A nanobody against proteasome subunit alpha type-7-1B, swap by swap

The surface this nanobody covers is made mostly of loops, where aromatic side chains and prolines sit among acidic and basic residues. It belongs to proteasome subunit alpha type-7-1B from Pterygota, the winged insects. All the structures and binding effects described here are computed, and none has been measured.

Target sequence: MSRFDESVNIYSDGHLLQVEYAQEAVRKGSTVGLRTKECVVLGVEKRAIDSLQIERTSRKIKKIDQHMAMTFAGLTADARVLVSRAQVEAQSHRLNFDRPASVEYITRYLARLKQTYTQSVARRPFGVSCLIGGFDEDGRPRLFQTDPSGIYYEWSANTTGRLGQTVNEYLEKNTAAISRTPDAASAMKHVVRALFTATSLDPASIELAVLRYWQPIEMVKPETLEYLLGVIKQEAVEEALTKAP

Starting nanobody: DVQLVESGGGLVQAGGSLRVSCAASGRTSSIYIMGWFRQAPGKEREFVAAINWKYGRAYYADSVKGRFTISRDSAKNTVYLQMNSLKPEDTAVYYCAAGVSRAKLLAGQEDTYDYWGQGTQVTVSS

Predicted structure:
Amino acid sequence: MSRFDESVNIYSDGHLLQVEYAQEAVRKGSTVGLRTKECVVLGVEKRAIDSLQIERTSRKIKKIDQHMAMTFAGLTADARVLVSRAQVEAQSHRLNFDRPASVEYITRYLARLKQTYTQSVARRPFGVSCLIGGFDEDGRPRLFQTDPSGIYYEWSANTTGRLGQTVNEYLEKNTAAISRTPDAASAMKHVVRALFTATSLDPASIELAVLRYWQPIEMVKPETLEYLLGVIKQEAVEEALTKAP
Amino acid sequence: DVQLVESGGGLVQAGGSLRVSCAASGRTSSIYIMGWFRQAPGKEREFVAAINWKYGRAYYADSVKGRFTISRDSAKNTVYLQMNSLKPEDTAVYYCAAGVSRAKLLAGQEDTYDYWGQGTQVTVSS
Repeated sequence: MSRFDESVNIYSDGHLLQVEYAQEAVRKGSTVGLRTKECVVLGVEKRAIDSLQIERTSRKIKKIDQHMAMTFAGLTADARVLVSRAQVEAQSHRLNFDRPASVEYITRYLARLKQTYTQSVARRPFGVSCLIGGFDEDGRPRLFQTDPSGIYYEWSANTTGRLGQTVNEYLEKNTAAISRTPDAASAMKHVVRALFTATSLDPASIELAVLRYWQPIEMVKPETLEYLLGVIKQEAVEEALTKAP
Repeated sequence: DVQLVESGGGLVQAGGSLRVSCAASGRTSSIYIMGWFRQAPGKEREFVAAINWKYGRAYYADSVKGRFTISRDSAKNTVYLQMNSLKPEDTAVYYCAAGVSRAKLLAGQEDTYDYWGQGTQVTVSS
């Protein structure tokens, strides 16, 4: 009885506060992922940064392997650890098995690591939600999301972080159009529209990457982002003008 | 342990068609990917097309998409490159290549391929 009560007391102030900090850190960012038959698109919000930080060299979409990338919402320091661990594990997998790791393998590896930290009194949870996208050896596009507790799911489209409900509503309302998306350009447009509901329309506030089977990961150029945002803004204006009172 | 022999090169007029073949022998059960590269005089060797041996998925350089088709005959351990609507800039030595390591992930990079043929000349006259 008293040991159970003491265990609850040990957890109640420090550990619960750390869990709340982890969850709050995740809520402050926005990620979007979209899987189509031909590509996986990852998008992430970049928050405005104090002029004392060198943010232009800091990427939130990280290459895990040639076929796999990850982005995140939450604490950047924690994300850096998880990216490093995923990169090492992907290399180890290729050494041990002479083939690339599946997207689910890396996702499960990260999920198990997070579970270990969630269940340990001596460690705090990772304050990061991860979105992992890529292609398996057979050419199947894959998209997974892990939460701070280490639960993970596969998705055709997913969002996490700040105003995630608003972005999820966009994805749900457009499920049919998203599933019929024929190419990377259309997929990018859906992801940018989803982010548009939750963030500023500044190209510098967004990172976007496209993954295609057997091709290098494409980090979308600012010029292309500007073009996409312009198209989306014009469509929004046109939709407002045709919406009859 | 994999030997590659190209055939079918030659001279063709612009707008014409040509089919090159590459027969693989030796430890062919280890082949994961087969591809075609080309090298014009004074230029670096460049990727043309590749095919995943097990799944049959094909990939093309942008400069040949819609004009070239790569295919395989797994019973004969042979890969083909059908080249249509040929242009003078397609003139090059065409090399067949085979990769056996599934750890390599990018079809357009030369280090993905472990074995190379001697090449076959394709010349497109204007």

Residues are numbered sequentially along each chain, without an antibody numbering scheme. Every swap is in the binder, and each mutant is compared with the parent sequence, meaning the best design so far.

1. Status of A103L+L105I: predicted affinity is greatly improved, and this becomes the parent sequence. In CDR3, alanine 103 only grazes the target, whereas leucine rests against target R94, D98 and R99 and hydrogen-bonds to R94 through its backbone. The longer side chain plausibly covers the greasy stems of those charged residues. Binder I105 stays on target H67 and P100, trading contact with Q66 for a backbone hydrogen bond to Y213. Framework K65 also gains a salt bridge to target E38.

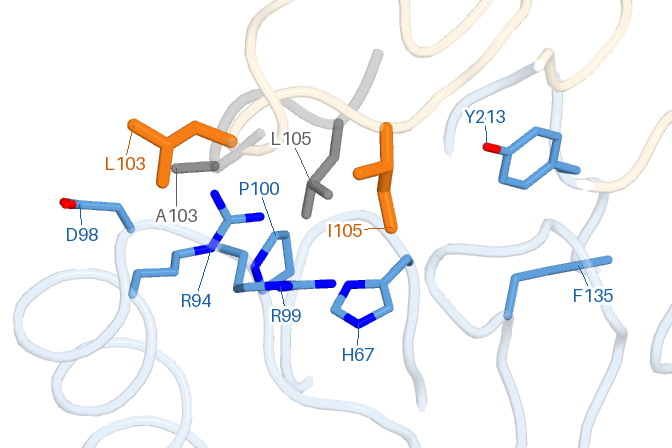
A103L and L105I near target H67, R94, D98, R99 and P100, with old side chains gray, new ones orange and target residues blue. Throughout, dashed lines are the polar contacts of just the one model drawn; a bond that most other predictions lack is treated as absent in the text.

2. L103I+K104R likely disfavors complex formation, so the parent sequence stays. Isoleucine 103 keeps the backbone bond to target R94 but loses leucine's snug fit, perhaps because it branches closer to the backbone. Binder R104 only brushes the target, and the K65 salt bridge disappears.

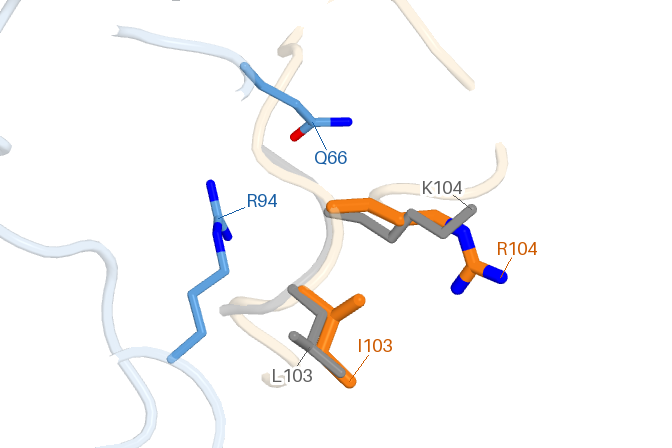
L103I and K104R beside target Q66 and R94, with the old binder laid onto the new pose.

3. For the binder carrying R57I+Q109L, predicted association is disfavored relative to the parent sequence. In CDR2, R57 lies against target G139 and R140 and hydrogen-bonds to the G139 backbone. Isoleucine is shorter, has no side-chain donor and hardly reaches target D138. Position 109 touches target P216 either way, so CDR2 is the likelier source of the loss.

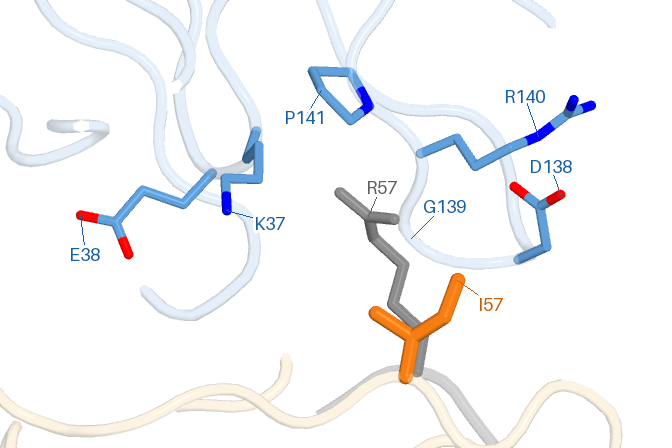
R57I near target D138, G139 and R140.

4. With Y32R+Y55T, the modelled complex seems about as tightly bound, and the parent sequence is kept. CDR1's Y32 gives up its hydrogen bond to the target E137 backbone, and CDR2's position 55 lets go of target D138. The lost contacts do not explain the unchanged result.

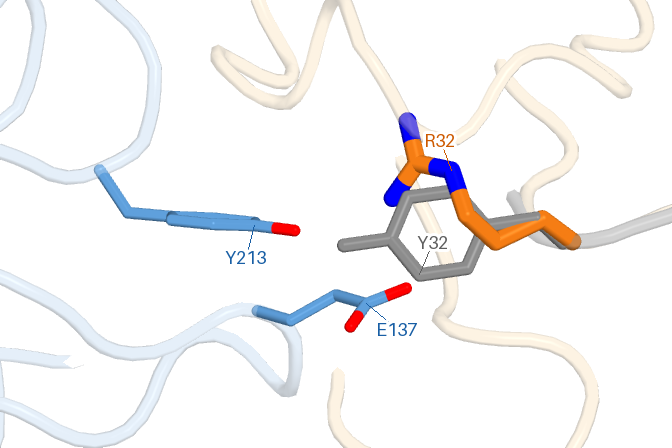
Y32R near target E137 and Y213.

5. Status of I33T+L106G: predicted affinity is sharply diminished. In the parent sequence, I33 skims target Y213 and L106 leans on target P216. The mutant cannot be placed reliably, so stripping away hydrophobic bulk is only a plausible cause.

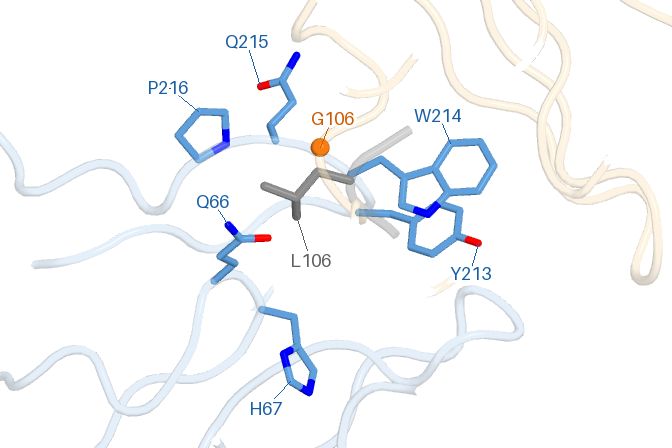
L106G near target Q66, Q215 and P216.

6. Y32M+R57A likely disfavors complex formation, and strongly. Methionine 32 loses tyrosine's bond to target E137, and alanine 57 is too short to reach target G139 or R140. Binder N52 also loses its bond to the E137 backbone, which suggests a loosened grip on this acidic stretch.

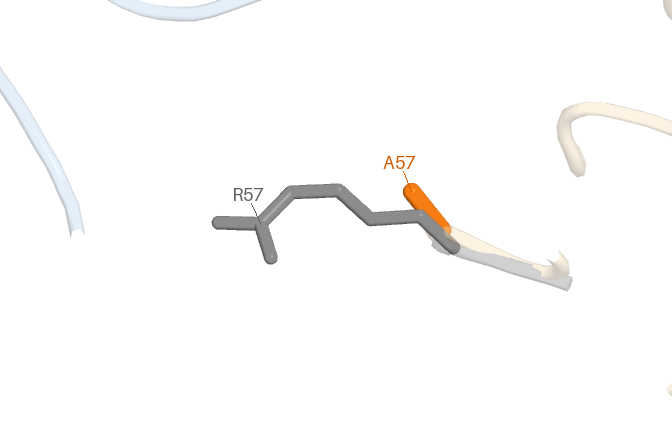
R57A, with the old binder laid onto the new pose and no target residue close enough to draw.

7. For the binder carrying Y32W+L106K, predicted association is heavily disfavored. The swaps put a larger ring where tyrosine meets target E137 and a charge where leucine meets target P216. Either could be disruptive, and the modelled pose is too uncertain to say which.

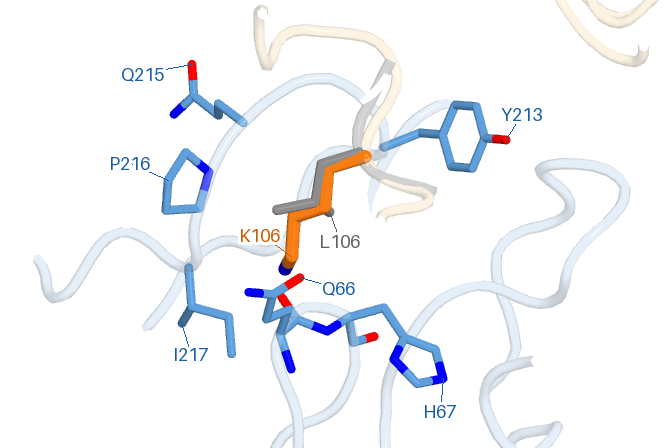
L106K laid onto the earlier design's pose, near target Q66, Q215 and P216.

8. With Y55H+A107V, the modelled complex seems more loosely bound. Histidine 55 still touches target D138. Valine 107 stays against target W214 but loses alanine's backbone-to-backbone hydrogen bond with Y213, possibly because early branching hinders the close approach of the chains.

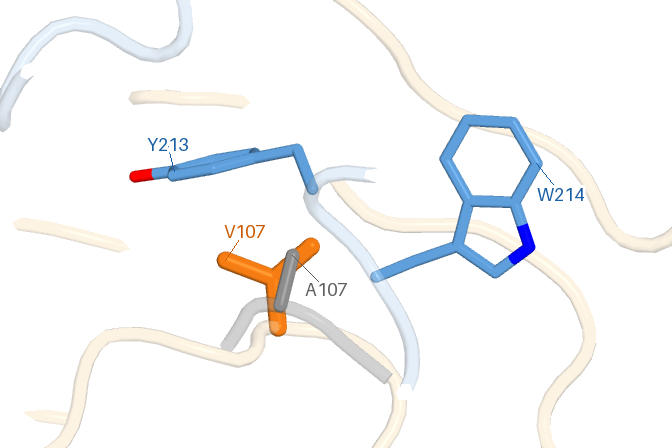
A107V beside target Y213 and W214.

9. Status of Y55F+R57K+D111E: predicted affinity is improved, making this the new parent sequence. Phenylalanine 55 spreads across target E137 as well as D138. Lysine 57 gives up arginine's hydrogen bond but lies against target G139 and Y213, keeping a long, positive side chain near the acidic stretch. Position 111 stays clear of the target. A better CDR2 fit is plausible, though no swap is tested alone.

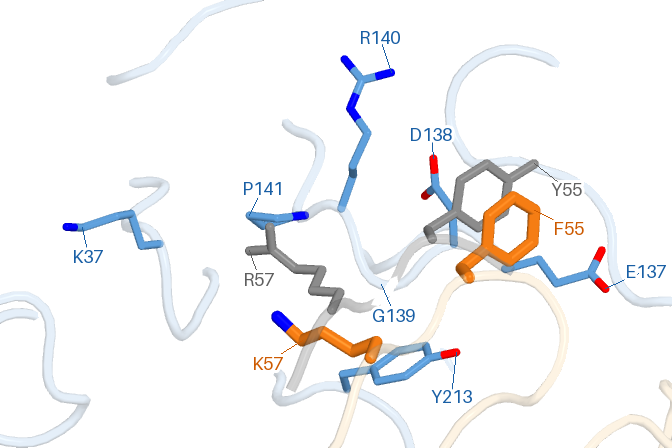
Y55F and R57K near target E137, D138, G139 and Y213.

10. Y32A+K54R likely disfavors complex formation by a wide margin. In this parent sequence, Y32 touches target E137 and hydrogen-bonds to W214, and alanine does neither. Position 54, previously away from the target, now brings a positive charge near target R99, where repulsion is possible. The whole binder shifts.

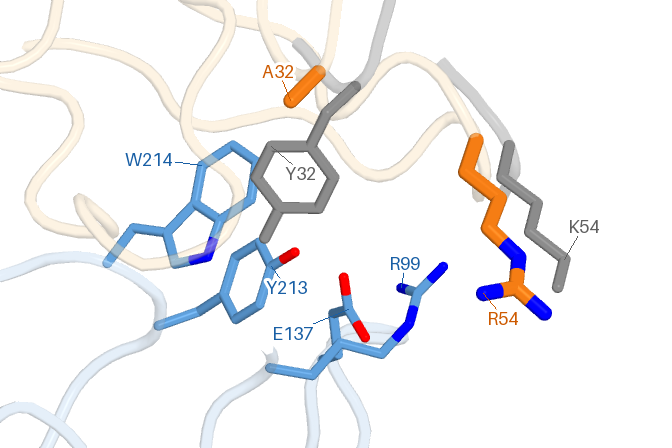
Y32A and K54R near target R99, E137 and W214.

11. For the binder carrying Y32A+K54R+A107G, predicted association is strongly disfavored relative to the parent sequence. Glycine 107 keeps the backbone bond to target W214 but has no side chain to lay against it. Binder R54 again approaches target R99, and binder R102 loses its salt bridge to target E137. The glycine does not rescue the other swaps.

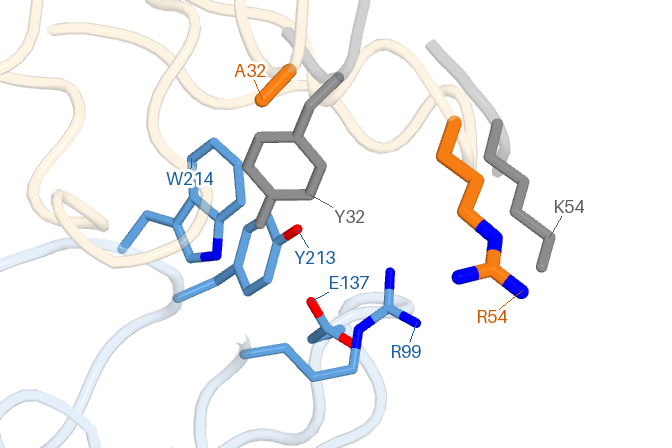
Y32A and K54R near target R99, E137, Y213 and W214.

12. With Y32K+Y59R, the modelled complex seems more tightly bound, and this mutant takes over as the parent sequence. In CDR2, tyrosine 59 simply rests on target Y213 and W214, while arginine lies along W214 and Q215 and hydrogen-bonds to the W214 backbone. That reach may explain the gain. Lysine 32 makes no lasting contact, so tyrosine's interactions there appear dispensable in this setting.

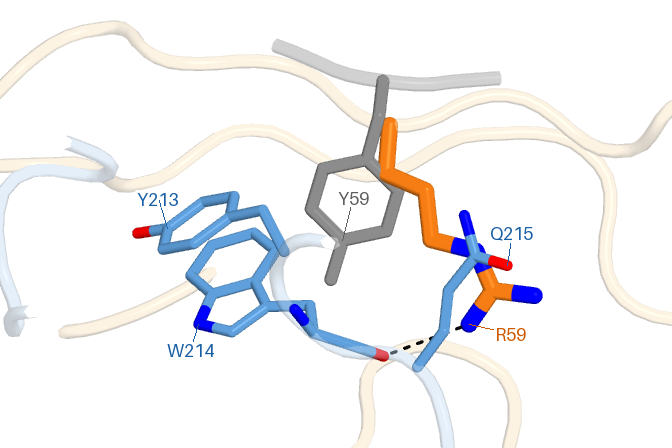
Y59R beside target Y213, W214 and Q215.

13. Status of I51F+R102P+L103Y: predicted affinity is greatly diminished. Proline 102 touches target R94 and D98 but forfeits arginine's salt bridge to E137, and may distort CDR3. Tyrosine 103 moves off target D98 and R99 toward L95, while position 51 remains peripheral. Binder R59 also loses its bond to target W214.

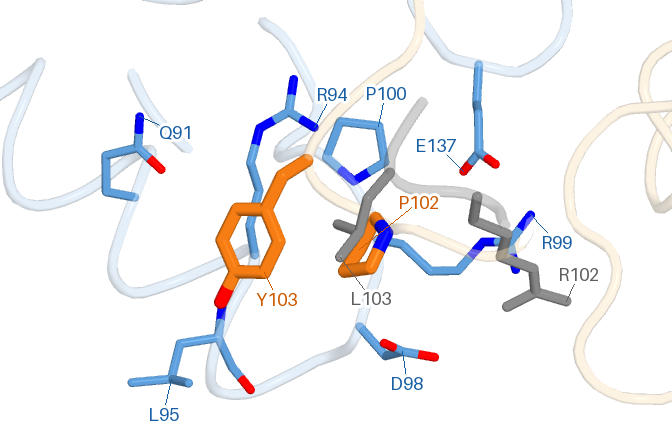
R102P and L103Y near target R94, L95, D98, R99 and E137.

14. I33T+I51A likely disfavors complex formation to a large degree. Threonine 33 still touches target W214, and position 51 hardly does so before or after. Binder N52 and R59, however, lose their hydrogen bonds to target Y213 and W214. The isoleucines may help hold those neighbors in place.

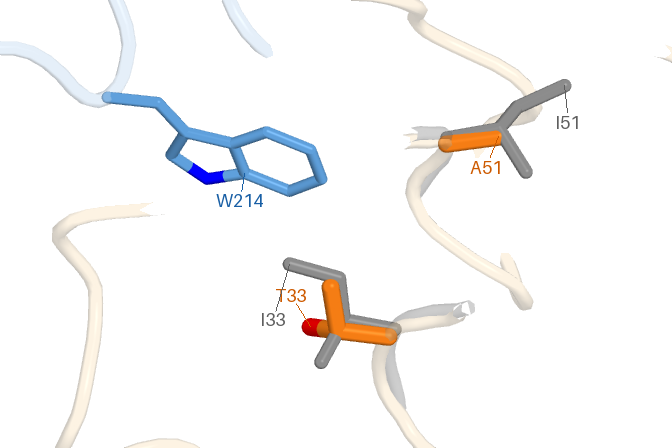
I33T and I51A beside target W214.

15. For the binder carrying L103Y+I105S+A107M, predicted association is on par with the parent sequence, which stays. Tyrosine 103 settles against target Q91, R94 and L95. Serine 105 trades contact with target H67 and P100 for hydrogen bonds to Q66 and R94. Methionine 107, which is unbranched, keeps the backbone bond to target W214. Since Y103 is tolerated here, suspicion in mutant 13 shifts toward the other swaps.

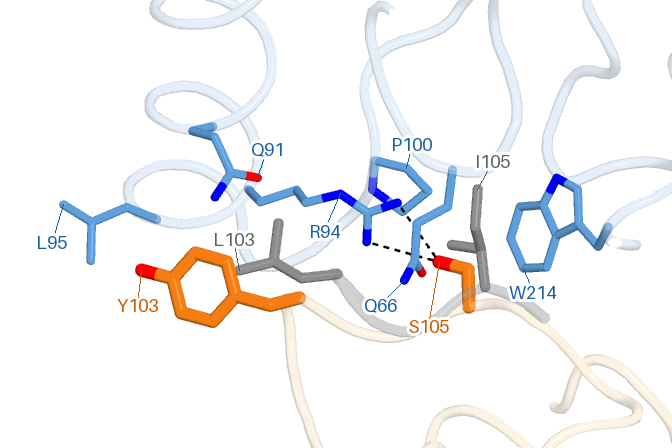
L103Y and I105S near target Q66, Q91, R94 and L95, with the old binder laid onto the new pose.

16. With F55Y+R102Y, the modelled complex seems far more loosely bound. Position 55 keeps its contacts with target E137 and D138. Tyrosine 102 touches target D98, R99 and P100 and hydrogen-bonds to E137, but cannot form arginine's salt bridge. Binder R59 and L103 lose hydrogen bonds too. Arginine seems to suit this position despite the nearby positive charge of target R99.

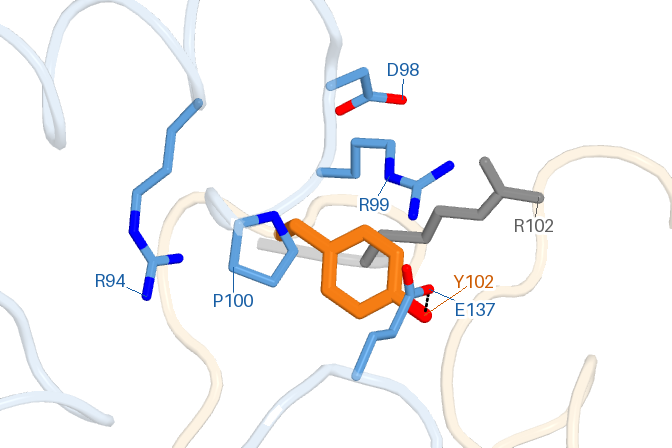
R102Y near target D98, R99, P100 and E137.

17. Status of I33V+F55Y+R59Y: predicted affinity is sharply diminished. Valine 33 and tyrosine 55 keep the same partners as before. Tyrosine 59 returns to target Y213 and W214 without arginine's bond to the W214 backbone, and binder A50 slips off W214. This fits a role for R59, though the other swaps may share the cost.

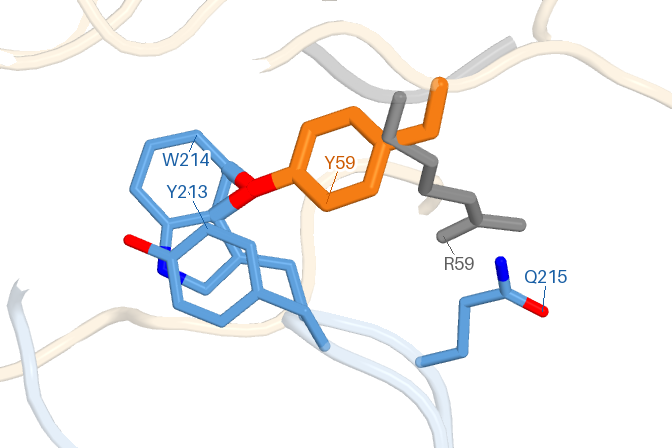
R59Y beside target Y213, W214 and Q215.

The best design overall is mutant 12, carrying Y32K+Y55F+R57K+Y59R+A103L+L105I+D111E. It is predicted to bind far better than the starting nanobody, and its interface is modelled with confidence.

Final sequence: DVQLVESGGGLVQAGGSLRVSCAASGRTSSIKIMGWFRQAPGKEREFVAAINWKFGKARYADSVKGRFTISRDSAKNTVYLQMNSLKPEDTAVYYCAAGVSRLKILAGQEETYDYWGQGTQVTVSS

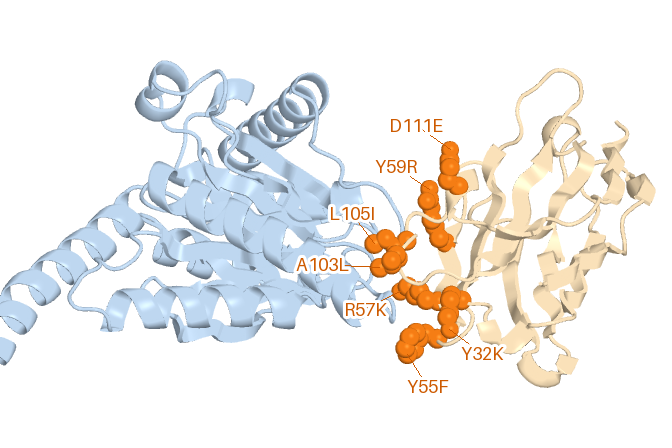
The final complex, with the target pale blue, the binder pale orange and side chains that differ from the start as orange spheres.

What does this target want? With the caveat that swaps always come in groups, the predictions favor surrounding target W214 with binder I33, A50, N52, R59 and A107, using nonpolar contact on the ring and hydrogen bonds to the backbone. Along target E137 to G139, they favor phenylalanine at 55, a long basic side chain at 57 and arginine at 102 for the salt bridge. The rest of CDR3 does best with hydrophobic residues: L103 against target R94, D98 and R99, I105 against H67 and P100, and L106 against P216, although 103 and 105 can accept a more polar arrangement.

The predictions argue against shrinking I33, shortening 57 to a nonpolar residue, replacing R102, putting glycine or lysine at 106, placing an early-branching side chain at 103 or 107, and pairing alanine at 32 with an arginine at 54 that approaches target R99.